# Reshaping a nanobody against a response regulator receiver domain

The binder covers a patch made of a helix near the target's C-terminus, the strand beside it and their adjoining loops. This surface offers polar and hydrophobic side chains as well as backbone groups able to form hydrogen bonds. The target is a response regulator receiver domain-containing protein from Desulfoluna, and the binder is a nanobody, with three variable loops (CDR1 to CDR3) on a conserved framework.

Target sequence: MVSLLVIDDDEALLNLYRLMLKRQGYRVHTAASGETGIRMFENGDYALVITDLVMGGMSGNGVAEYIRRSEKGVIPIIGVSGTPWQADARHFDAVMEKPVSMKDLVSSIRLLVGPPLEGEVAQRSGGVLRS

Starting binder: QVQLQESGGGLVQPGGSLRLSCAASGSTSIIAGSGWYRQPPGKQREWVATITSLGKTYYADSVKGRFAISRDNAKNTVYLQMNDLKPEDTAVYYCNAVRNKTLSWGQGTQVTVSS

Predicted starting complex, target first:
């Protein structure tokens, strides 16, 4: 079971990410700030983190740097932004420009961690997934 | 700017085989993670196969056992070997890859399986 952490201070966008990625078969946890995202990261096990770059408080670059310095620092990180050139690319495995295509986001997740079911059955688009 | 280019599509009879290629041009960067998708006529693009940056492979149920994805780093090319082709495999096939932190897609190659 592949769990994702999504960090973005836009609550409507977080709800969209949660819904759409859950339909793809991922377990999705959301945080509305970089600080909350870091606390969740410390207290949970995630296969991949998606973070907005420009947020009130801690930026996505700050989130990514924190994760890289942690014991779990090798997990993949995708940055999303309307200004992707502001990403410190050293900390990210992929950077995407807003507005984010859900097709491209799901594709990037697959290329970094594989399909939603670890090491086994490939997910079909629109199919039913089982835990 | 690096571009991905698919090749190897065509018209084939049911039961036949094709090998699709996805080549990166304009750079010596290695294709890290890569995958194939297809869009059947009148349908949404669907996932077919993935090879991750660590070399692990995954397949959709509909193609498992018939298709094989592989990577040749020396040629900076990813392949999709398609065997025992069926009419429902008819689609435009697209590759994608992450290179230099960026996801790119190819332009697509048509595969038609028709008796």
């Amino acid at each position: 079971m592949v769990s994702l952490l999504v960090i973005d201070d836009d609550e409507a966008l977080l709800n969209l990410y949660r819904l759409m990625l859950k339909r793809q078969g991922y377990r999705v946890h959301t945080a509305a700030s970089g600080e909350t995202g870091i606390r969740m990261f410390e207290n949970g096990d995630y296969a991949l983190v998606i973070t907005d770059l420009v947020m009130g408080g801690m930026s996505g670059n700050g989130v990514a740097e924190y994760i890289r310095r942690s014991e779990k620092g090798v997990i993949p990180i995708i940055g999303v932004s309307g200004t992707p050139w502001q990403a410190d690319a050293r900390h990210f495995d992929a950077v995407m420009e807003k507005p984010v295509s859900m097709k491209d986001l799901v594709s990037s997740i697959r290329l970094l961690v594989g399909p939603p079911l670890e090491g086994e059955v490939a997910q079909r688009s629109g199919g039913v997934l089982r835990s | 700017q690096v571009q991905l280019q698919e090749s190897g599509g065509g018209l084939v009879q049911p039961g036949g085989s094709l090998r699709l290629s996805c080549a990166a041009s304009g750079s010596t960067s290695i294709i890290a993670g890569s995958g194939w998708y297809r869009q059947p006529p009148g349908k949404q693009r669907e996932w077919v196969a993935t090879i991750t940056s660590l070399g692990k492979t995954y397949y959709a149920d509909s193609v498992k056992g018939r298709f094989a994805i592989s990577r040749d780093n020396a040629k900076n090319t990813v392949y999709l070997q398609m065997n025992d082709l069926k009419p429902e495999d008819t689609a435009v096939y697209y590759c994608n890859a992450v290179r230099n932190k960026t996801l790119s897609w190819g332009q697509g190659t048509q595969v038609t399986v028709s008796s």

All structures and binding changes here are computed predictions, not measurements. Numbering is sequential along each chain rather than by an antibody scheme.

At the start, the binder's framework meets the target helix: Tyr37 hydrogen-bonds to target Ser107, Trp105 does so to target Asp104, and Trp47 rests against target Arg110. CDR2 reaches the loop after the helix, while CDR3 reaches the strand.

## Trial 1: S34G

Binder Ser34, in CDR1, only grazes Leu111 on the target helix. With S34G on the binder, predicted binding is far up on the starting design, and the variant becomes the running best.

Gly34 touches that leucine just as lightly, so contacts do not explain the gain. Removing the side chain may let the helix settle more comfortably.

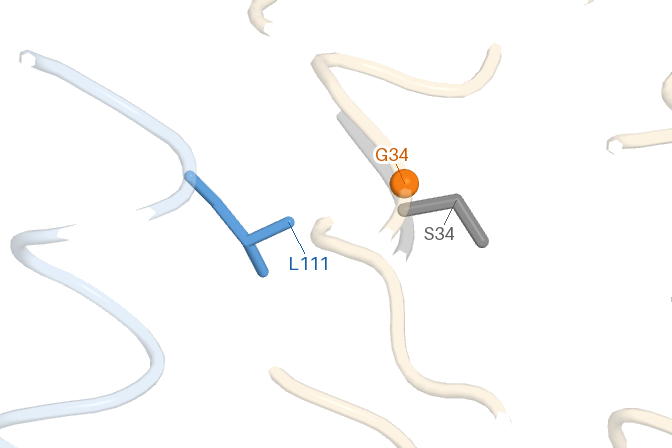
S34G beside target Leu111, with the old side chain gray, the new one orange and target residues blue. In every panel, a dashed line is a polar contact in that particular model; some don't hold up in repeat predictions, and the text doesn't count them.

## Trial 2: N96M and K101R

In CDR3, binder Asn96 brushes target Ser107 and Leu111. Binder Lys101 hydrogen-bonds to the backbone of target Ala89 and Phe92, lies against Asp93 and pairs backbone to backbone with Val95. In this variant, predicted recognition of the target is far poorer, and neither change is kept.

Met96 packs against target Leu111, while Arg101 retains only the hydrogen bond to target Val95. The binder shifts and loses the framework hydrogen bonds from Tyr37 and Trp105, which may outweigh the added packing.

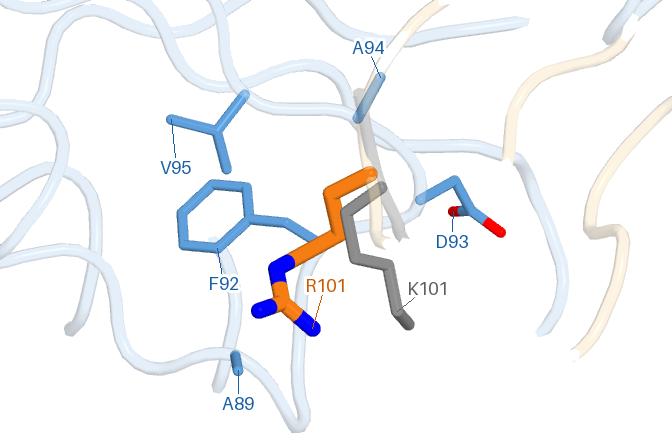
K101R with target Ala89, Phe92, Asp93, Ala94 and Val95.

## Trial 3: S29T and T57L

Neither binder Ser29 (CDR1) nor Thr57 (CDR2) touches the target consistently. The binder with S29T and T57L is a stronger predicted hit than the running best, and both changes carry forward.

The pose shifts, and Leu57 meets Gln123 in the target's tail, while Thr29 stays clear. The new packing could explain the gain, though neither change is tested alone.

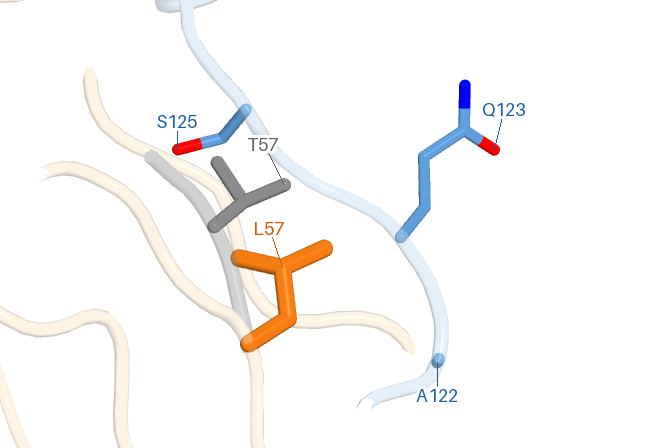
T57L with target Ala122, Gln123 and Ser125.

## Trial 4: G33W, K56M, Y58K and V98M

Binder Gly33 (CDR1) grazes target Leu111, and Lys56 (CDR2) grazes target Gln123. Binder Tyr58 (CDR2) covers target Gly114, Pro115 and Glu120, while binder Val98 (CDR3) sits against target Ala94 and Leu111. With these changes, predicted binding is far down, and the running best stands.

No reliable placement emerges, so no single change can be blamed. Added bulk and the lost aromatic ring are both plausible causes.

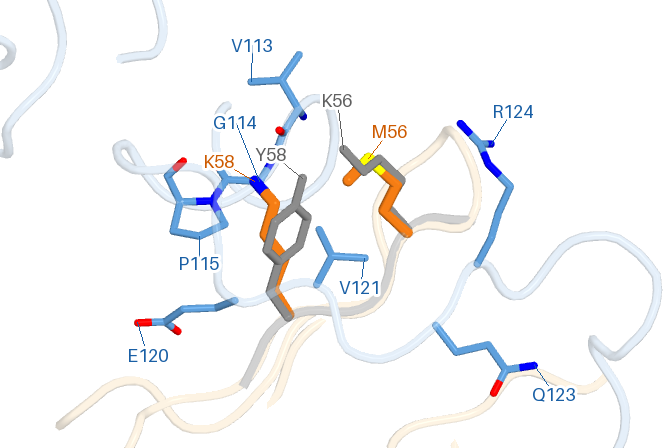
Y58K and K56M laid onto the earlier design's pose, near target Gly114, Pro115, Glu120 and Gln123.

## Trial 5: V98A and K101E

Binder Val98 bridges target Ala94 and Leu111, and binder Lys101 bonds to the target backbone. In this variant, modelled recognition is far poorer, and both changes are dropped.

The binding geometry is uncertain. Alanine offers less hydrophobic surface, and glutamate's side chain cannot donate hydrogen bonds to backbone carbonyls, so either could loosen CDR3.

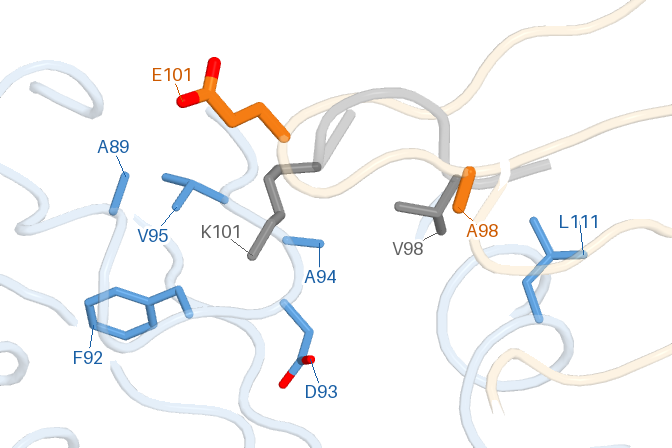
K101E and V98A with target Ala89, Phe92, Asp93, Ala94, Val95 and Leu111.

## Trial 6: A97S and L103K

In CDR3, binder Ala97 lightly touches target Leu111, and binder Leu103 leans on target Asp104. The binder with A97S and L103K is a far weaker predicted hit than the running best and is set aside.

Lysine near aspartate suggests a salt bridge, yet no dependable pose results. This stretch may need its nonpolar side chains.

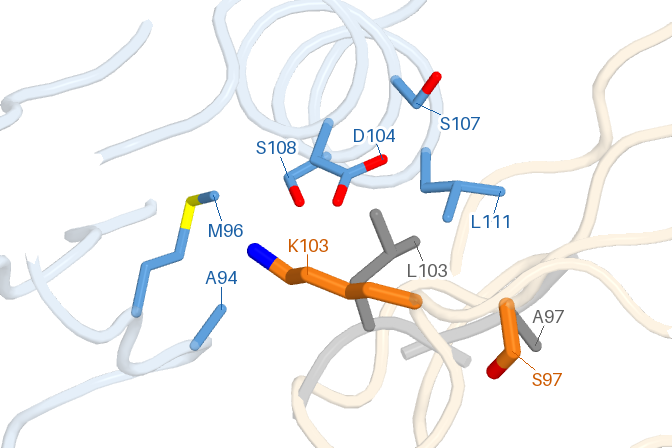
L103K and A97S overlaid on the earlier pose, near target Asp104, Ser107, Ser108 and Leu111.

## Trial 7: Y58P and Y59I

Binder Tyr58 lies across target Gly114, Pro115 and Glu120, whereas its CDR2 neighbour Tyr59 has no lasting contact. With both changes on the binder, predicted binding is down, and the running best is retained.

In the shifted pose, Pro58 reaches only target Pro115, and Ile59 stays off the target. New packing between binder Ser53 and target Leu112 apparently fails to replace the ring's broad coverage.

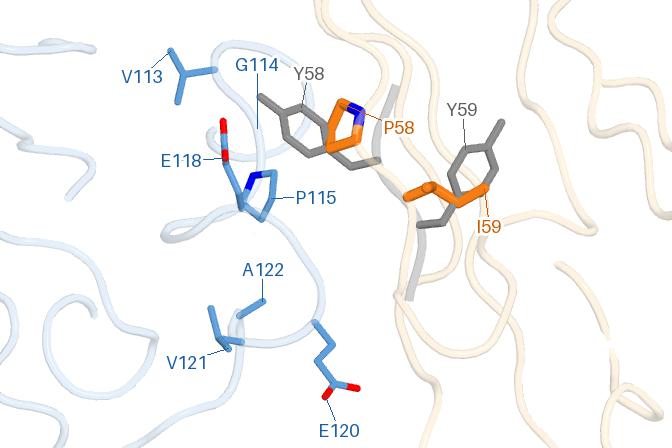
Y58P and Y59I with target Gly114, Pro115 and Glu120.

## Trial 8: G35V and Y59I

Binder Gly35, in CDR1, skims target Leu111, and binder Tyr59 has no steady partner. In this variant, predicted recognition is far poorer, so neither change stays.

The complex cannot be modelled confidently. Since Y59I still allows a pose in trial 7, crowding by the branched Val35 is a reasonable but unproven suspicion.

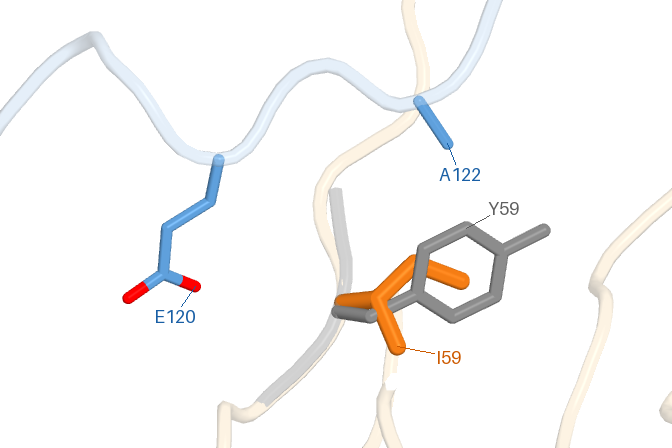
Y59I placed on the earlier pose, near target Glu120 and Ala122.

## Trial 9: K101R

Binder Lys101 hydrogen-bonds to the backbone of target Ala89, Phe92 and Val95 and touches Asp93. The binder with K101R alone is a weaker predicted hit than the running best and is not kept.

Arg101 preserves those interactions and adds packing against target Ala94. The contacts do not account for the decline.

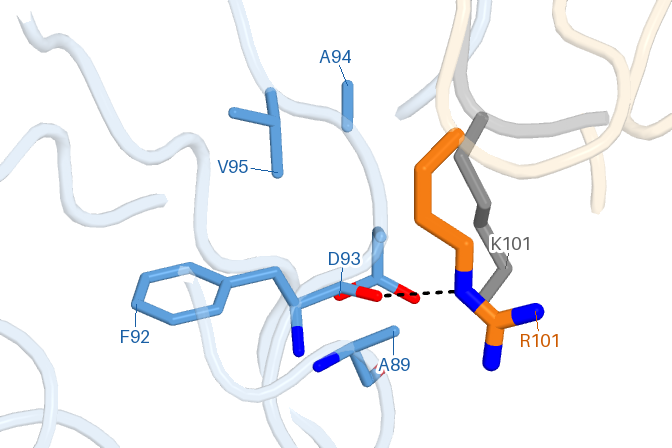
K101R beside target Ala89 and Phe92 through Val95.

## Trial 10: G34W, T52V, G55Y and Y58P

Binder Gly34 grazes target Leu111. In CDR2, Thr52 rests on target Leu112 and Val113, Gly55 brushes target Gln123, and Tyr58 covers the target loop around Pro115. With these changes, computed binding is far down against the running best, and all are discarded.

There is no trustworthy pose to inspect. Replacing two glycines with large rings could cause crowding, but the effects cannot be separated.

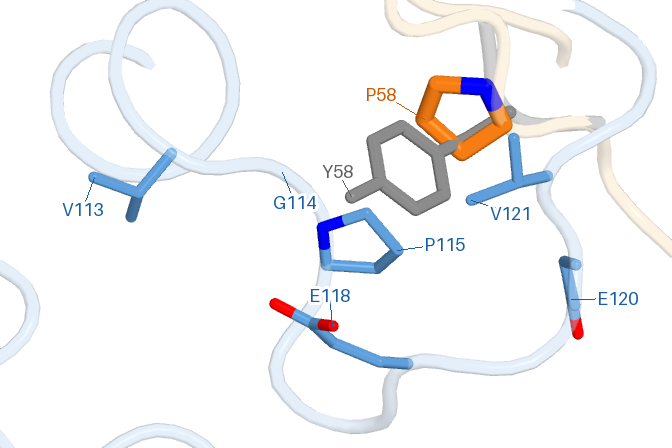
Y58P laid onto the earlier pose, near target Gly114, Pro115 and Glu120.

## Trial 11: G34L and N96S

In the running best, binder Asn96 packs against target Leu111, which binder Gly34 scarcely reaches. In the G34L and N96S variant, predicted recognition is far poorer, and the pair is dropped.

Both positions keep similar contacts, but the binder moves. Despite gains at its Thr50 and Val98, it loses the Tyr37 and Trp105 hydrogen bonds. Together with trial 1, this suggests that position 34 has little room for a side chain.

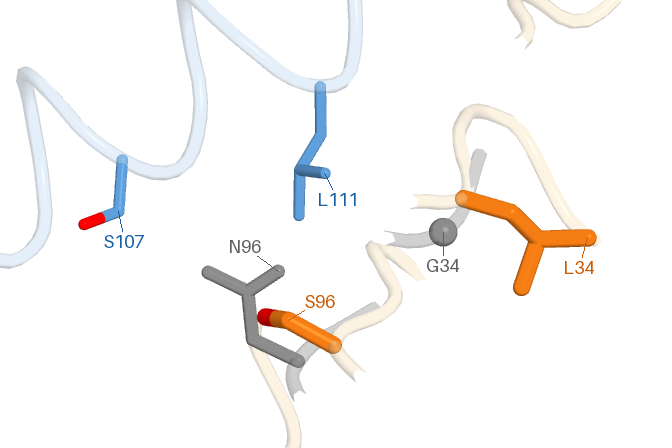
N96S and G34L with target Ser107 and Leu111.

## Trial 12: K56L and Y58K

Binder Lys56 just reaches target Gln123, and binder Tyr58 spans target Gly114, Pro115 and Glu120. The binder with K56L and Y58K is a far weaker predicted hit, leaving the running best unchanged.

No convincing placement is found. As in trial 4, flexible lysine may substitute poorly for a flat ring against proline, although position 56 changes both times too.

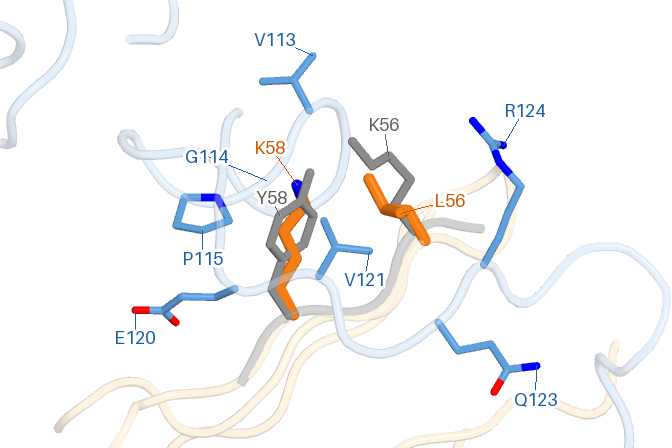
Y58K and K56L overlaid on the earlier pose, near target Gly114, Pro115, Glu120 and Gln123.

## Trial 13: G35N and T102M

Binder Gly35 skims target Leu111, and binder Thr102 (CDR3) skims target Val95. With G35N and T102M, predicted binding is about flat, and the running best stays.

Asn35 hydrogen-bonds to the backbone of target Ser107 and meets Leu111, while Met102 packs against target Val95. Losses elsewhere, including binder Thr50's contact with target Leu111, may offset the gains. Position 35 can evidently hold some side chains.

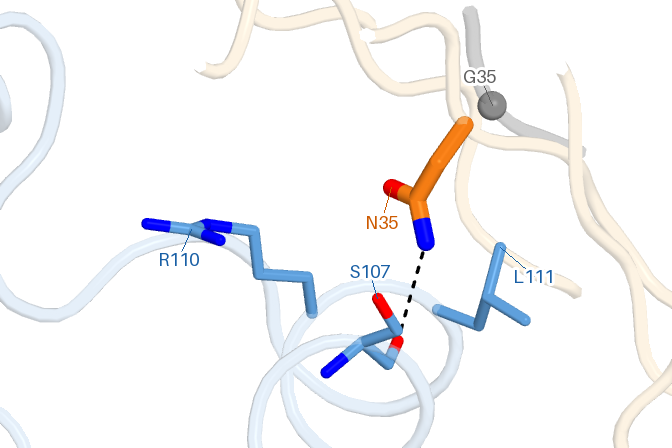
G35N with target Ser107, Arg110 and Leu111.

## Trial 14: G55S and Y58L

Binder Gly55 brushes target Gln123, and binder Tyr58 covers target Gly114, Pro115 and Glu120. In this variant, modelled recognition is far poorer, and neither change is retained.

Ser55 makes no stable contact, and Leu58 keeps target Gly114 and Pro115 but misses Glu120. The binder shifts and loses its Tyr37 and Trp105 hydrogen bonds, suggesting that CDR2 changes can unseat the framework.

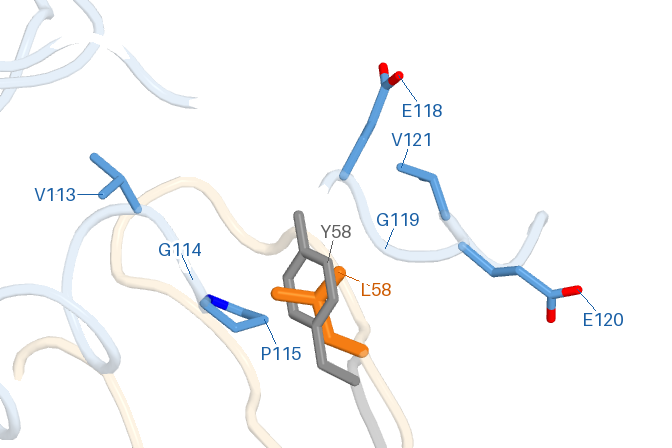
Y58L with target Gly114, Pro115 and Glu120.

## Trial 15: K101M and L103Q

Binder Lys101 bonds to the backbone of target Ala89, Phe92 and Val95, while binder Leu103 touches target Asp104. The binder with K101M and L103Q is a far weaker predicted hit than the running best and is discarded.

Gln103 gains hydrogen bonds to target Asp104, Ser107 and Ser108. However, Met101 keeps only the bond to target Val95, and the shifted binder loses its Tyr37 and Trp105 bonds. The new polar contacts seem insufficient compensation.

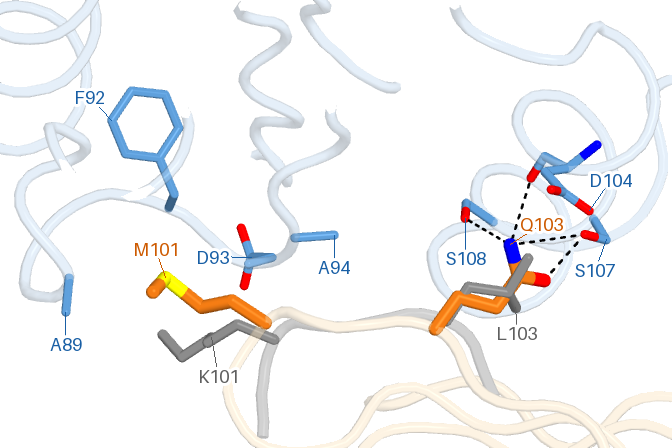
K101M and L103Q with target Ala89, Phe92, Asp104, Ser107 and Ser108.

## Trial 16: T52Y, G55F, Y58Q and K101F

Binder Thr52 contacts target Leu112 and Val113, Gly55 grazes target Gln123, Tyr58 covers the target's Pro115 loop, and Lys101 holds the target backbone. With these changes, predicted binding is far down, and the running best stands.

The pose is unresolved, leaving the cause open. The new aromatic rings may crowd the interface, and phenylalanine lacks lysine's side-chain hydrogen-bond donor.

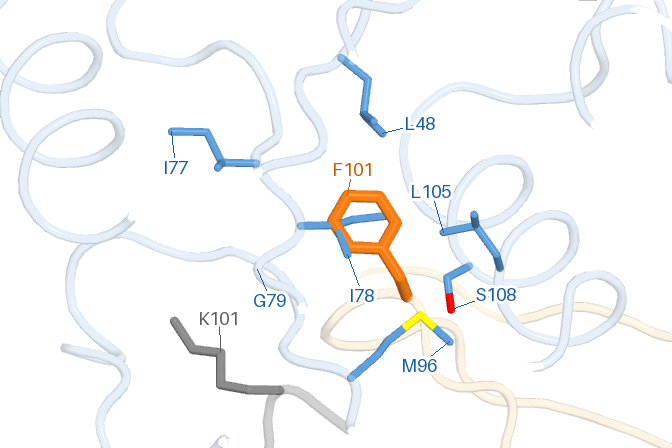
K101F placed on the earlier pose, with target Leu48, Ile77, Ile78, Met96 and Leu105.

## Trial 17: V98I and K101R

Binder Val98 touches target Ala94 and Leu111, and binder Lys101 bonds to the backbone of target Ala89, Phe92 and Val95. In this variant, predicted recognition is better, and it becomes the running best.

The pose shifts, and Ile98 extends its packing to target Ser108 and Leu112, while Arg101 keeps the backbone bonds. Because K101R alone fares worse on the same background, the gain likely depends on isoleucine filling space between strand and helix, perhaps in cooperation with arginine.

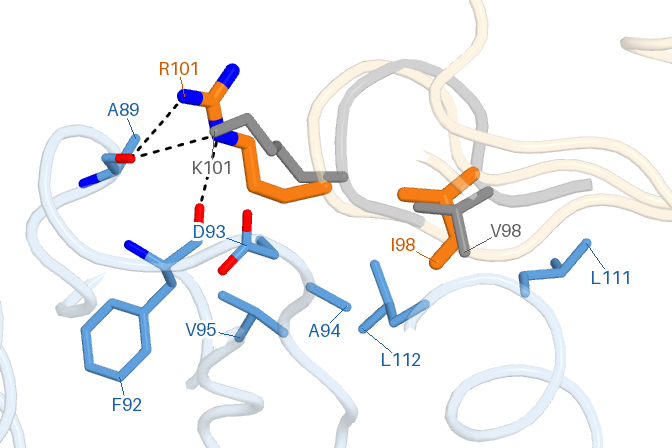
K101R and V98I with target Ala89, Phe92, Ala94, Val95, Leu111 and Leu112.

## Trial 18: I30S, S53K, R99V and T102R

Binder Ser53 (CDR2) pairs backbone to backbone with target Leu111. Binder Ile30 (CDR1), Arg99 and Thr102 (both CDR3) have no steady contacts in the running best. The binder with these changes is a stronger predicted hit, and all are kept.

Lys53 retains the backbone bond, packs against target Leu112 and forms a salt bridge with target Asp93. Arg102 meets target Pro84 and hydrogen-bonds to the backbone of target Val95, while binder Ser30 and Val99 stay clear. The long basic side chains plausibly help, though no change is isolated.

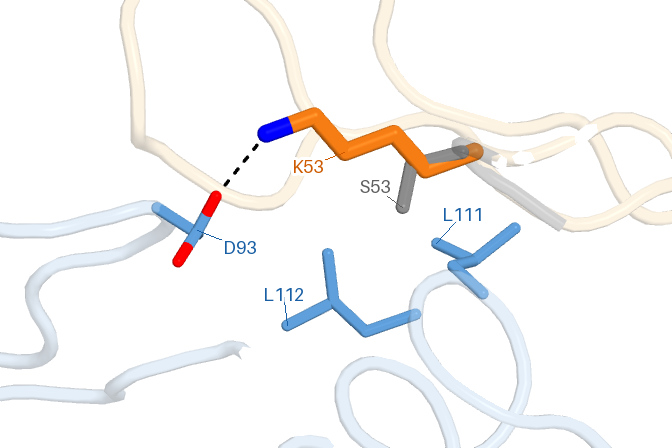
S53K with target Asp93, Leu111 and Leu112.

## The resulting design

The overall best carries S29T, I30S, S34G, S53K, T57L, V98I, R99V, K101R and T102R. Its predicted binding is far better than the start's, and its interface is modelled with confidence.

Final binder: QVQLQESGGGLVQPGGSLRLSCAASGSTTSIAGGGWYRQPPGKQREWVATITKLGKLYYADSVKGRFAISRDNAKNTVYLQMNDLKPEDTAVYYCNAIVNRRLSWGQGTQVTVSS

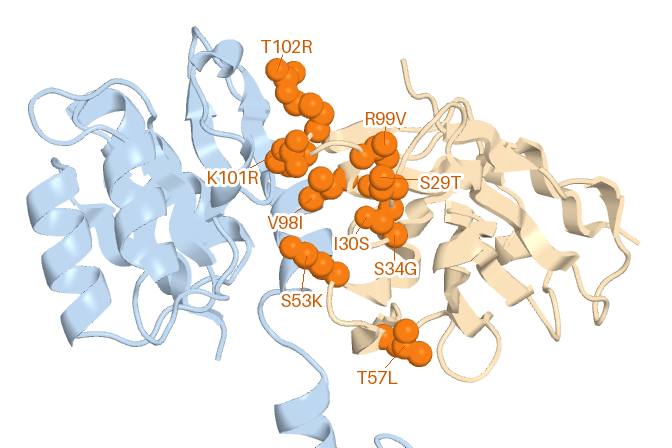
The final complex, with the target pale blue, the binder pale orange and side chains that differ from the start as orange spheres.

## What this target wants from a binder

Around target Leu111, the predictions favor a close fit: glycine at binder position 34 and isoleucine at 98, the latter tested alongside Arg101. Along the helix, they favor keeping binder Trp47, Asn96 and Leu103, with Tyr37 bonded to target Ser107 and Trp105 to target Asp104. Every variant modelled as losing both bonds fares far worse.

At the target strand and the loop before it, the predictions favor long, basic side chains: lysine or arginine at binder position 101, with its backbone paired to target Val95, and, less certainly, binder Lys53 and Arg102. Over target Gly114 and Pro115, they favor binder Tyr58, since every variant replacing it declines, though always with other changes present.

The predictions argue against bulk at binder position 34, acidic or nonpolar residues at 101 and polar replacements at 103, all inferred from combined changes. They also disfavor gaining local contacts at the cost of the framework's hydrogen bonds to the helix.